The target was a FabA-like domain protein from Pasteurellaceae.

Target sequence: MYNLASHQASEYLLHNAPMLLVDEILQVSDTHIEVKIEIDEKHQLFFNQAQQVPVWVSIELMAQAVGTWAGVQSKIKDNSQAQIGFLLGARQCKHFVSHYQMHEILRVYAHLLIQDQRMASFDVKIINSQNQVTAEGRLTTYQPDQNELGQLLNKE

Starting minibinder sequence: NKEERLRDLRDALHMAELAERNARRRLRDTPDDDDNRRSRRKLRALAKYFRTNAKVLRKAIKRLEDSDDDDFDDDDLRFFFLFSFGFDFD

A model of the two together, with the target as the first chain:
């Protein structure tokens, strides 16, 4: 476990309310991260009528765990702030529940599979308080350089 | 395979549609005054962002539905803008 000044995921992400969906870093290393999520009012952009979070929102929950990992790497390696990254795709997504309930506690795992300078792939999963896997998938991310970032934000 | 890829895209589409709908509802429920100007601007930007992602996803789904199983090529790397959100909306 890294010796972090803060275990709040928000310190390592560019997200803010209402798009900040993850709470706390439980473990982090060179190759993986585990973050805690409590389902509550911060997730309201993703509530259905019953104030539940449909399981297909897991893609964003898992993506923010990956983003947190990347922010930690930036801080540890370069003493730099989190950088903008993009989700290029989510593949092999499987869902084993239909919804997450209000106040449910989740643990999100991301494990680095491969990292090229700008691209990375992760195996990801979400586990509930009963140690059951509720969702899993594989995410591919892209972190453009400054010139390319300007082009992406300007054109598309 | 094509069916799994379509399922992944449709799940992302459902998420974008839900988020747009909820952002627009929250915008309608937020008073239009000076105290809420920044909050309302953010909600408007989020609604537009998810609407744009939904449009991109619908086009990707249609393209994949219309293709042969053998026509899928990883060389067609595309940014779909369902950001995992290293992007600040403030």
């Amino acid at each position: 476990m890294y010796n972090l000044a803060s275990h709040q995921a928000s310190e390592y992400l560019l997200h803010n309310a209402p798009m900040l969906l993850v709470d706390e870093i439980l473990q982090v290393s060179d190759t993986h991260i585990e973050v805690k999520i409590e389902i509550d009012e911060k997730h309201q952009l993703f509530f259905n009528q019953a104030q539940q979070v449909p399981v297909w929102v897991s893609i964003e929950l898992m993506a923010q765990a990956v983003g947190t990992w990347a922010g930690v790497q930036s801080k540890i390696k370069d003493n730099s702030q989190a950088q903008i990254g993009f989700l290029l795709g989510a593949r092999q997504c499987k869902h084993f529940v239909s919804h997450y309930q209000m106040h449910e506690i989740l643990r999100v795992y991301a494990h680095l599979l491969i990292q090229d300078q700008r691209m990375a792939s992760f195996d990801v999963k979400i586990i509930n308080s009963q140690n059951q896997v509720t969702a899993e998938g594989r995410l591919t991310t892209y972190q453009p350089d400054q010139n390319e970032l300007g082009q992406l934000l300007n054109k598309e | 395979n094509k069916e799994e890829r379509l399922r992944d895209l449709r799940d992302a589409l459902h998420m974008a549609e839900l988020a747009e709908r909820n952002a627009r509802r929250r915008l309608r429920d937020t008073p239009d005054d000076d105290d809420n100007r920044r909050s309302r601007r953010k909600l408007r930007a989020l609604a537009k962002y998810f609407r744009t992602n939904a449009k991109v996803l619908r086009k990707a789904i249609k393209r994949l539905e219309d293709s042969d199983d053998d026509d899928f090529d990883d060389d067609d790397l595309r940014f779909f803008f369902l950001f995992s959100f290293g992007f600040d909306f403030d």

All structures and binding outcomes described here were computed predictions, and none was measured in an experiment.

## Variant 1: D11N, F83S, F85W

The binder received D11N in helix 1, with F83S and F85W in its C-terminal loop. Predicted affinity was about level with that of the template, the best design so far, which was kept. N11 still lay against target W56 but lost the contact D11 had made with H95. The small S83 gave up packing on target F86. W85, by contrast, settled against target V66, G67, A70, G85 and T141 and formed backbone hydrogen bonds with H15 and G85, where the phenylalanine had only grazed L14 and H15. Gains and losses may have cancelled.

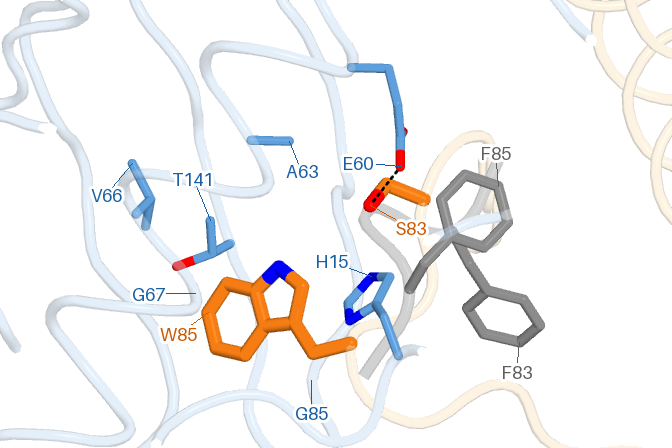
Binder swaps F85W and F83S near target H15, E60, G85 and T141, with old side chains gray, new ones orange and target residues blue. Throughout, dashed lines are the polar contacts of just the one model drawn; the text follows the consensus of the predictions, so the two can differ.

## Variant 2: R5E, A19E, F85H

With R5E and A19E in helix 1 and F85H in the loop, the modelled interface deteriorated severely. No reliable binding arrangement emerged. Binder R5 had sat near target R91, so reversing its charge could in principle have relieved repulsion. A19, however, had rested on target F46, and glutamate would bring bulk and charge against that nonpolar ring. This was a plausible cause, although the swaps were not tested separately.

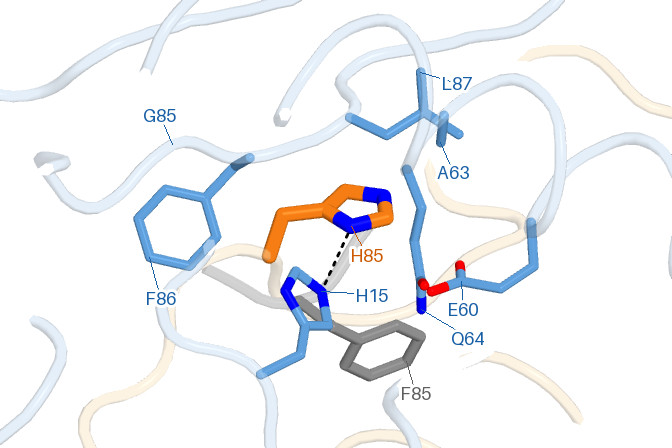
Binder swap F85H near target H15, E60, G85 and F86.

## Variant 3: D8Y

The single swap D8Y in helix 1 came out far behind in the prediction. Binder D8 had fitted against target R91 and C93 while hydrogen bonding to the backbone of Q92 and C93. With tyrosine, the complex could no longer be modelled with confidence. A large ring probably could not replace a short carboxylate suited to accepting hydrogen bonds from backbone amides.

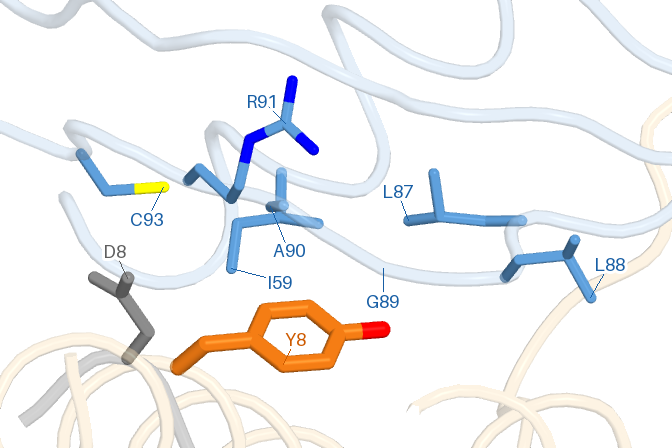
Binder swap D8Y near target A90, R91 and C93.

## Variant 4: K42R

Predicted affinity decreased with K42R in helix 2. The binder's lysine had hydrogen bonded to target N16 and the backbone of A17, and had leaned on P18. Arginine kept the positive charge but only brushed N16 and A17, perhaps because its broad, flat tip fitted this loop less well. A new contact between binder F83 and target L87 did not make up the difference.

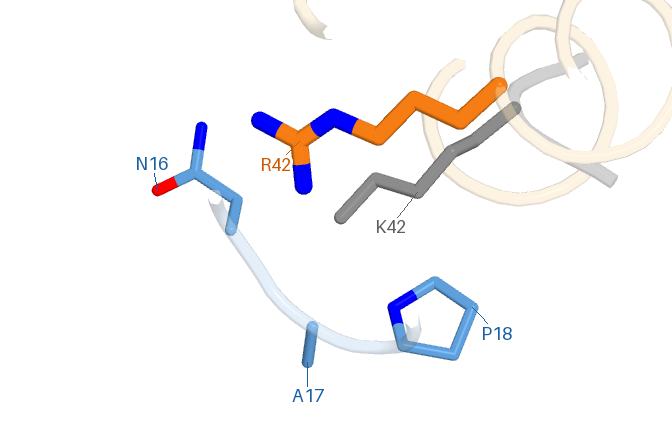
Binder swap K42R beside target N16, A17 and P18.

## Variant 5: F85L

The loop swap F85L left predicted affinity essentially unchanged, and the template stayed. Leucine nestled against target A63, G85, F86 and T141 and made a backbone hydrogen bond with G85, whereas the phenylalanine had made only glancing contacts. As in variant 1, closer packing here brought no overall advantage.

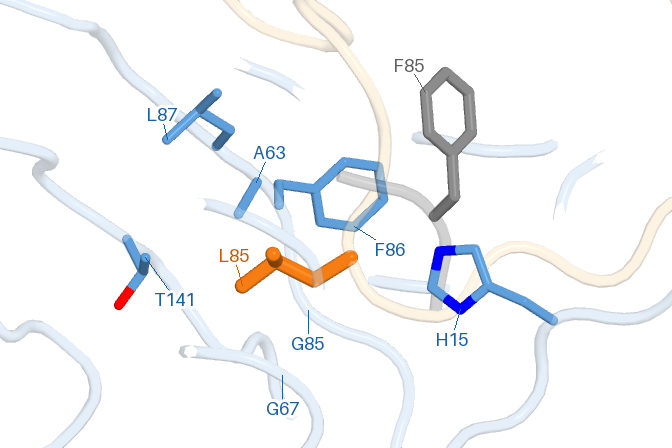
Binder swap F85L among target A63, G85, F86 and T141.

## Variant 6: D8E

Lengthening the acidic side chain with D8E made the modelled interface deteriorate. Glutamate lay against target A90 and R91 and hydrogen bonded to the backbone of R91, abandoning the aspartate's bonds to Q92 and C93. Binder D11 also lost its contact with target H95. Together with D8Y, this suggested that reach mattered at position 8, since keeping the charge was not enough.

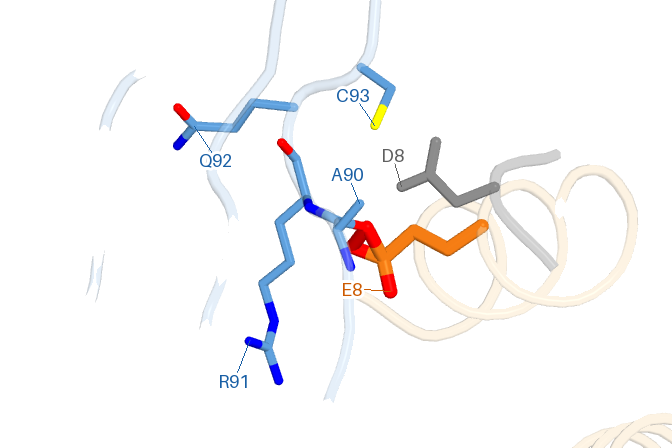
Binder swap D8E beside target A90, R91, Q92 and C93.

## Variant 7: L18Y, F50Y, D88L

This variant combined L18Y in helix 1, F50Y in helix 2 and D88L in the loop. It scored far below the template in the prediction, with no dependable placement on the target. Binder L18 had been surrounded by target F46, F47, P54 and W56, while F50 had covered M19 and F46. Tyrosines may have crowded these nonpolar sites or buried unpaired hydroxyl groups. Leucine at 88 also could not reproduce the aspartate's hydrogen bond to target N16. Any of the three could have contributed.

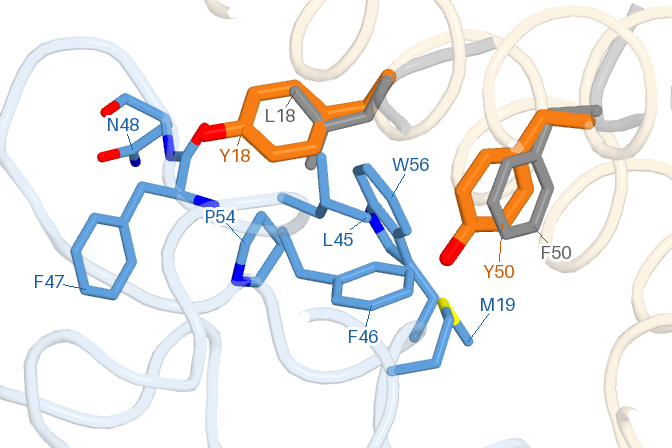
Binder swaps L18Y and F50Y near target M19, F46, F47, P54 and W56, with the variant laid onto the earlier design's pose.

## Variant 8: H14R

With H14R in helix 1, predicted affinity increased, and this variant became the template. Both the old and new binder residues packed against target W56, so the contacts alone did not explain the gain. Arginine can lay its positively charged end over a tryptophan ring, and it favors helices more than histidine does. Either property might have helped.

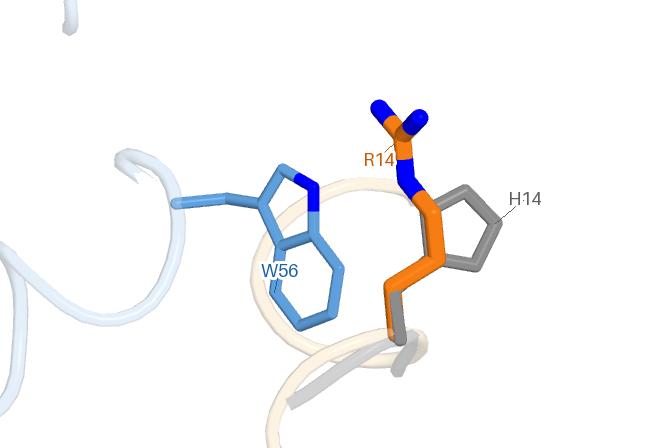
Binder swap H14R beside target W56.

## Variant 9: F85E

The loop swap F85E came out behind the new template in the prediction. In that template's model, binder F85 had shifted to lie against target G67, I84, G85 and T141, with a backbone hydrogen bond to G85. Glutamate retained only the I84 contact. Since leucine had been tolerated, this largely nonpolar patch probably disfavored the charge more than it needed a ring.

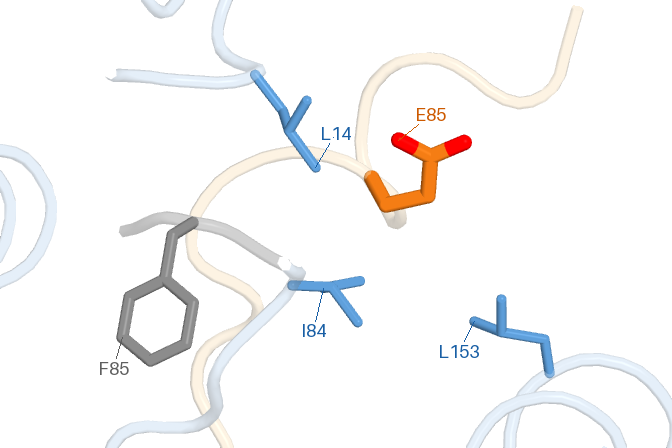
Binder swap F85E near target L14, I84 and L153, with the old binder laid onto the new pose.

## Variant 10: K42R, F79W, D88N

When K42R was joined by the loop swaps F79W and D88N, predicted affinity decreased sharply. R42 kept the hydrogen bond to the backbone of target A17 and touched P18, but lost the bond to N16. N88 formed its own bond to N16, which D88 had scarcely reached in this template. W79 found no stable partner where F79 had rested on target G89, and binder F85 lost contact with target I84. K42R had been unfavorable alone and probably contributed, but its share was unclear.

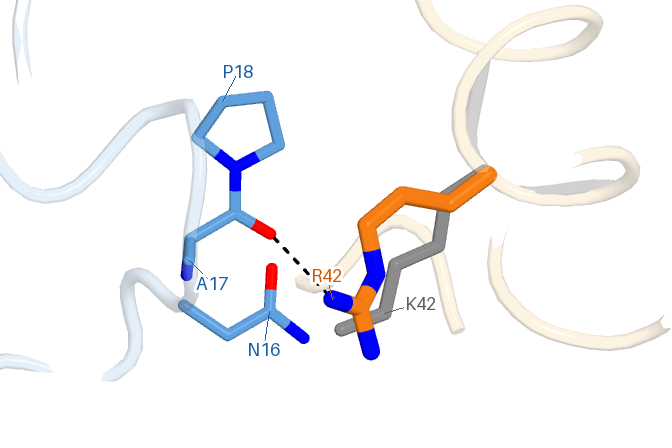
Binder swap K42R near target N16, A17 and P18.

## Variant 11: R26L, R78F, S84P

The modelled interface improved with R26L in helix 1 and R78F and S84P in the loop, and all three were carried into the template. L26 kept the packing on target Q44 without the arginine's hydrogen bond. F78, like R78, only skimmed target L88. P84 traded the serine's contact with target A63 and backbone bond to H15 for packing on I84, which binder F85 released. Proline may have stiffened the loop, and leucine may have suited the aliphatic part of Q44, but no single swap could be credited.

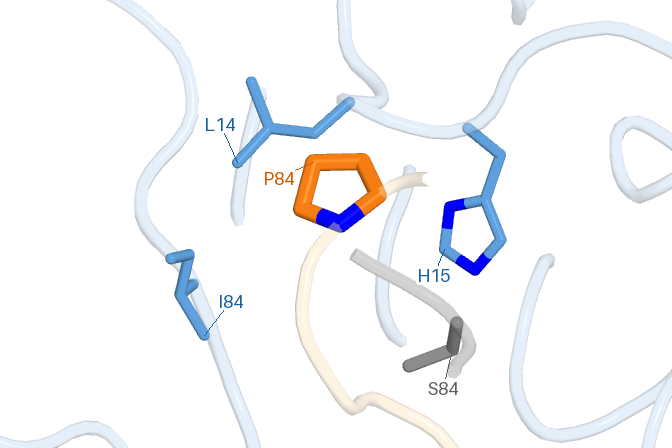
Binder swap S84P near target L14, H15 and I84, with the old binder laid onto the new pose.

## Variant 12: L26R, F83L, P84S

Two reversions, L26R and P84S, were combined with F83L, and the variant fell far behind in the prediction. L83 reached target F86, where F83 had lacked a steady partner. However, R26 and S84 made only fleeting contacts, giving up the packing on target Q44 and I84. Binder D8 also lost its packing on target R91, and N22 lost a hydrogen bond to the backbone of Q44. The result was consistent with a role for L26 or P84, though F83L confounded the comparison.

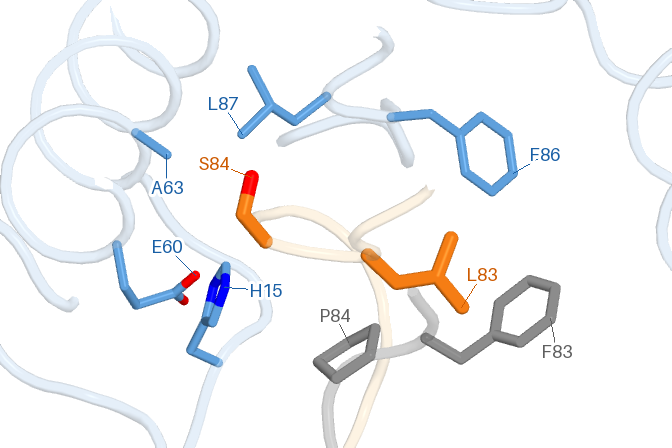
Binder swaps F83L and P84S near target H15, A63, F86 and L87, with the old binder laid onto the new pose.

## Variant 13: F85L

On the current template, F85L again made no appreciable difference to predicted affinity and was not kept. The phenylalanine had hovered near target L14, H15, N16 and M19. Leucine packed on G85, F86 and T141 and formed backbone hydrogen bonds with H15 and G85. Because this loop shifted between models, its added contacts may have been too changeable to matter.

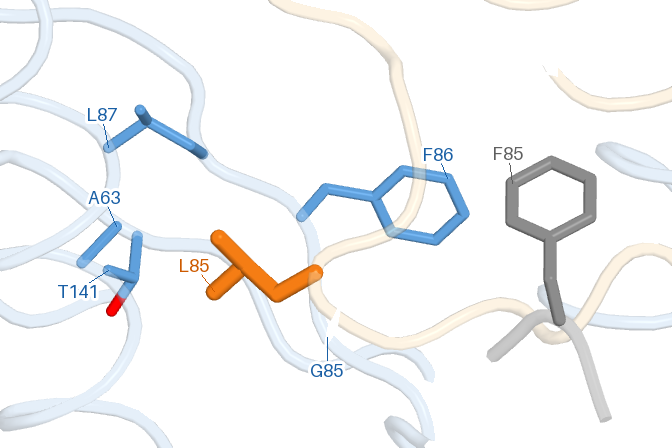
Binder swap F85L near target G85, F86 and T141, with the old binder laid onto the new pose.

## Variant 14: L26I, L77F, F80Y

A variant with L26I in helix 1 and L77F and F80Y in the loop scored about level with the template in the prediction, and was set aside. Isoleucine preserved the packing on target Q44, suggesting that either branched side chain could serve. F77 lost the leucine's faint contact with target L88, and Y80 remained as peripheral as F80. Binder F78, F81 and F83 gained contacts with target T140, I59 and L87, respectively, without net benefit.

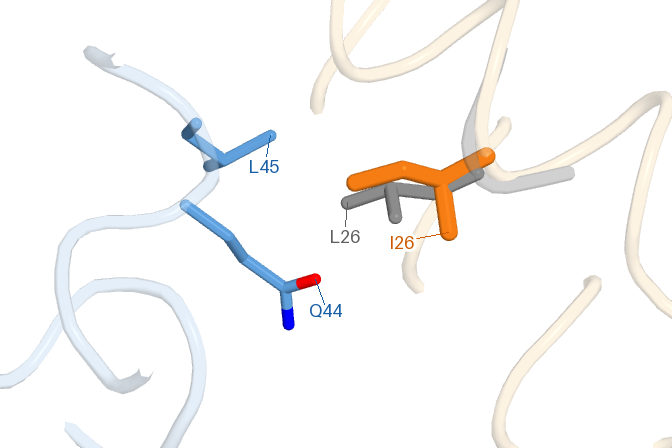
Binder swap L26I beside target Q44 and L45.

## Variant 15: F79W, L82I, P84L

The loop swaps F79W, L82I and P84L held predicted affinity roughly steady, so the template remained. W79 and I82 had no persistent partners, whereas F79 had grazed the target strand from F86 to L88 and L82 had packed on F86. L84 left target I84 and lightly touched A63 and G85. These losses cost little, suggesting that neither the proline nor the individual contacts were essential.

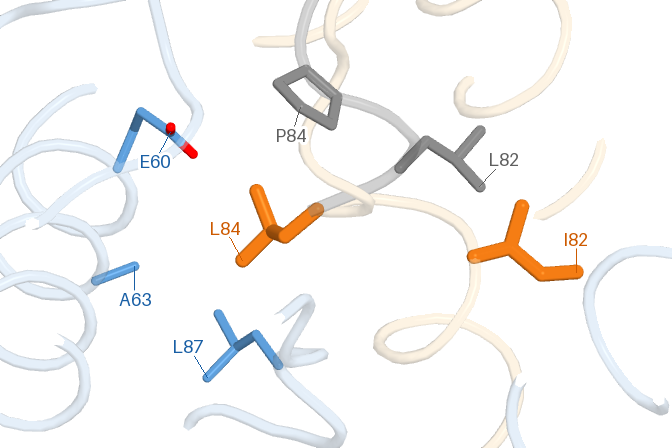
Binder swaps P84L and L82I near target E60, A63 and L87, with the old binder laid onto the new pose.

## The resulting design

The best design was variant 11, carrying H14R, R26L, R78F and S84P. It came out far ahead of the starting binder in the prediction, with a confidently modelled interface.

Final sequence: NKEERLRDLRDALRMAELAERNARRLLRDTPDDDDNRRSRRKLRALAKYFRTNAKVLRKAIKRLEDSDDDDFDDDDLFFFFLFPFGFDFD

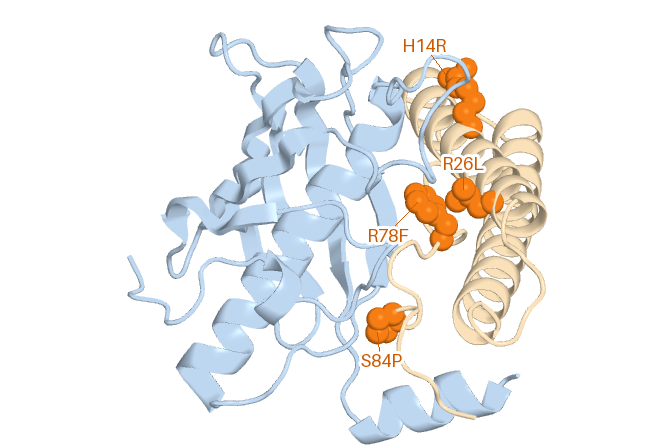
The whole final complex, with the target pale blue, the binder pale orange and side chains that differ from the start as orange spheres.

## What the predictions favored

Helix 1 carried most of the modelled interface. Binder M15, L18 and A19 presented nonpolar side chains to the target surface around F46 and W56, while L46 and F50 from helix 2 covered target P18, M19 and F46. M15 and L46 were never varied, and the others changed only in combinations, but variants that added charge or hydroxyl groups to this core fared very poorly.

Around the core, the predictions favored a short aspartate at binder position 8 for the target backbone at Q92 and C93, arginine at 14 against W56, and lysine rather than arginine at 42 beside A17. Leucine or isoleucine at 26 appeared to suit target Q44. Binder N22, which hydrogen bonded to the target backbone, and D74, which formed a salt bridge with R91, were retained but untested.

The binder's C-terminal loop accepted several nonpolar side chains, although extra contacts there did not reliably raise predicted affinity. The clearest changes to avoid were a longer or bulkier residue at 8, arginine at 42 and glutamate at 85.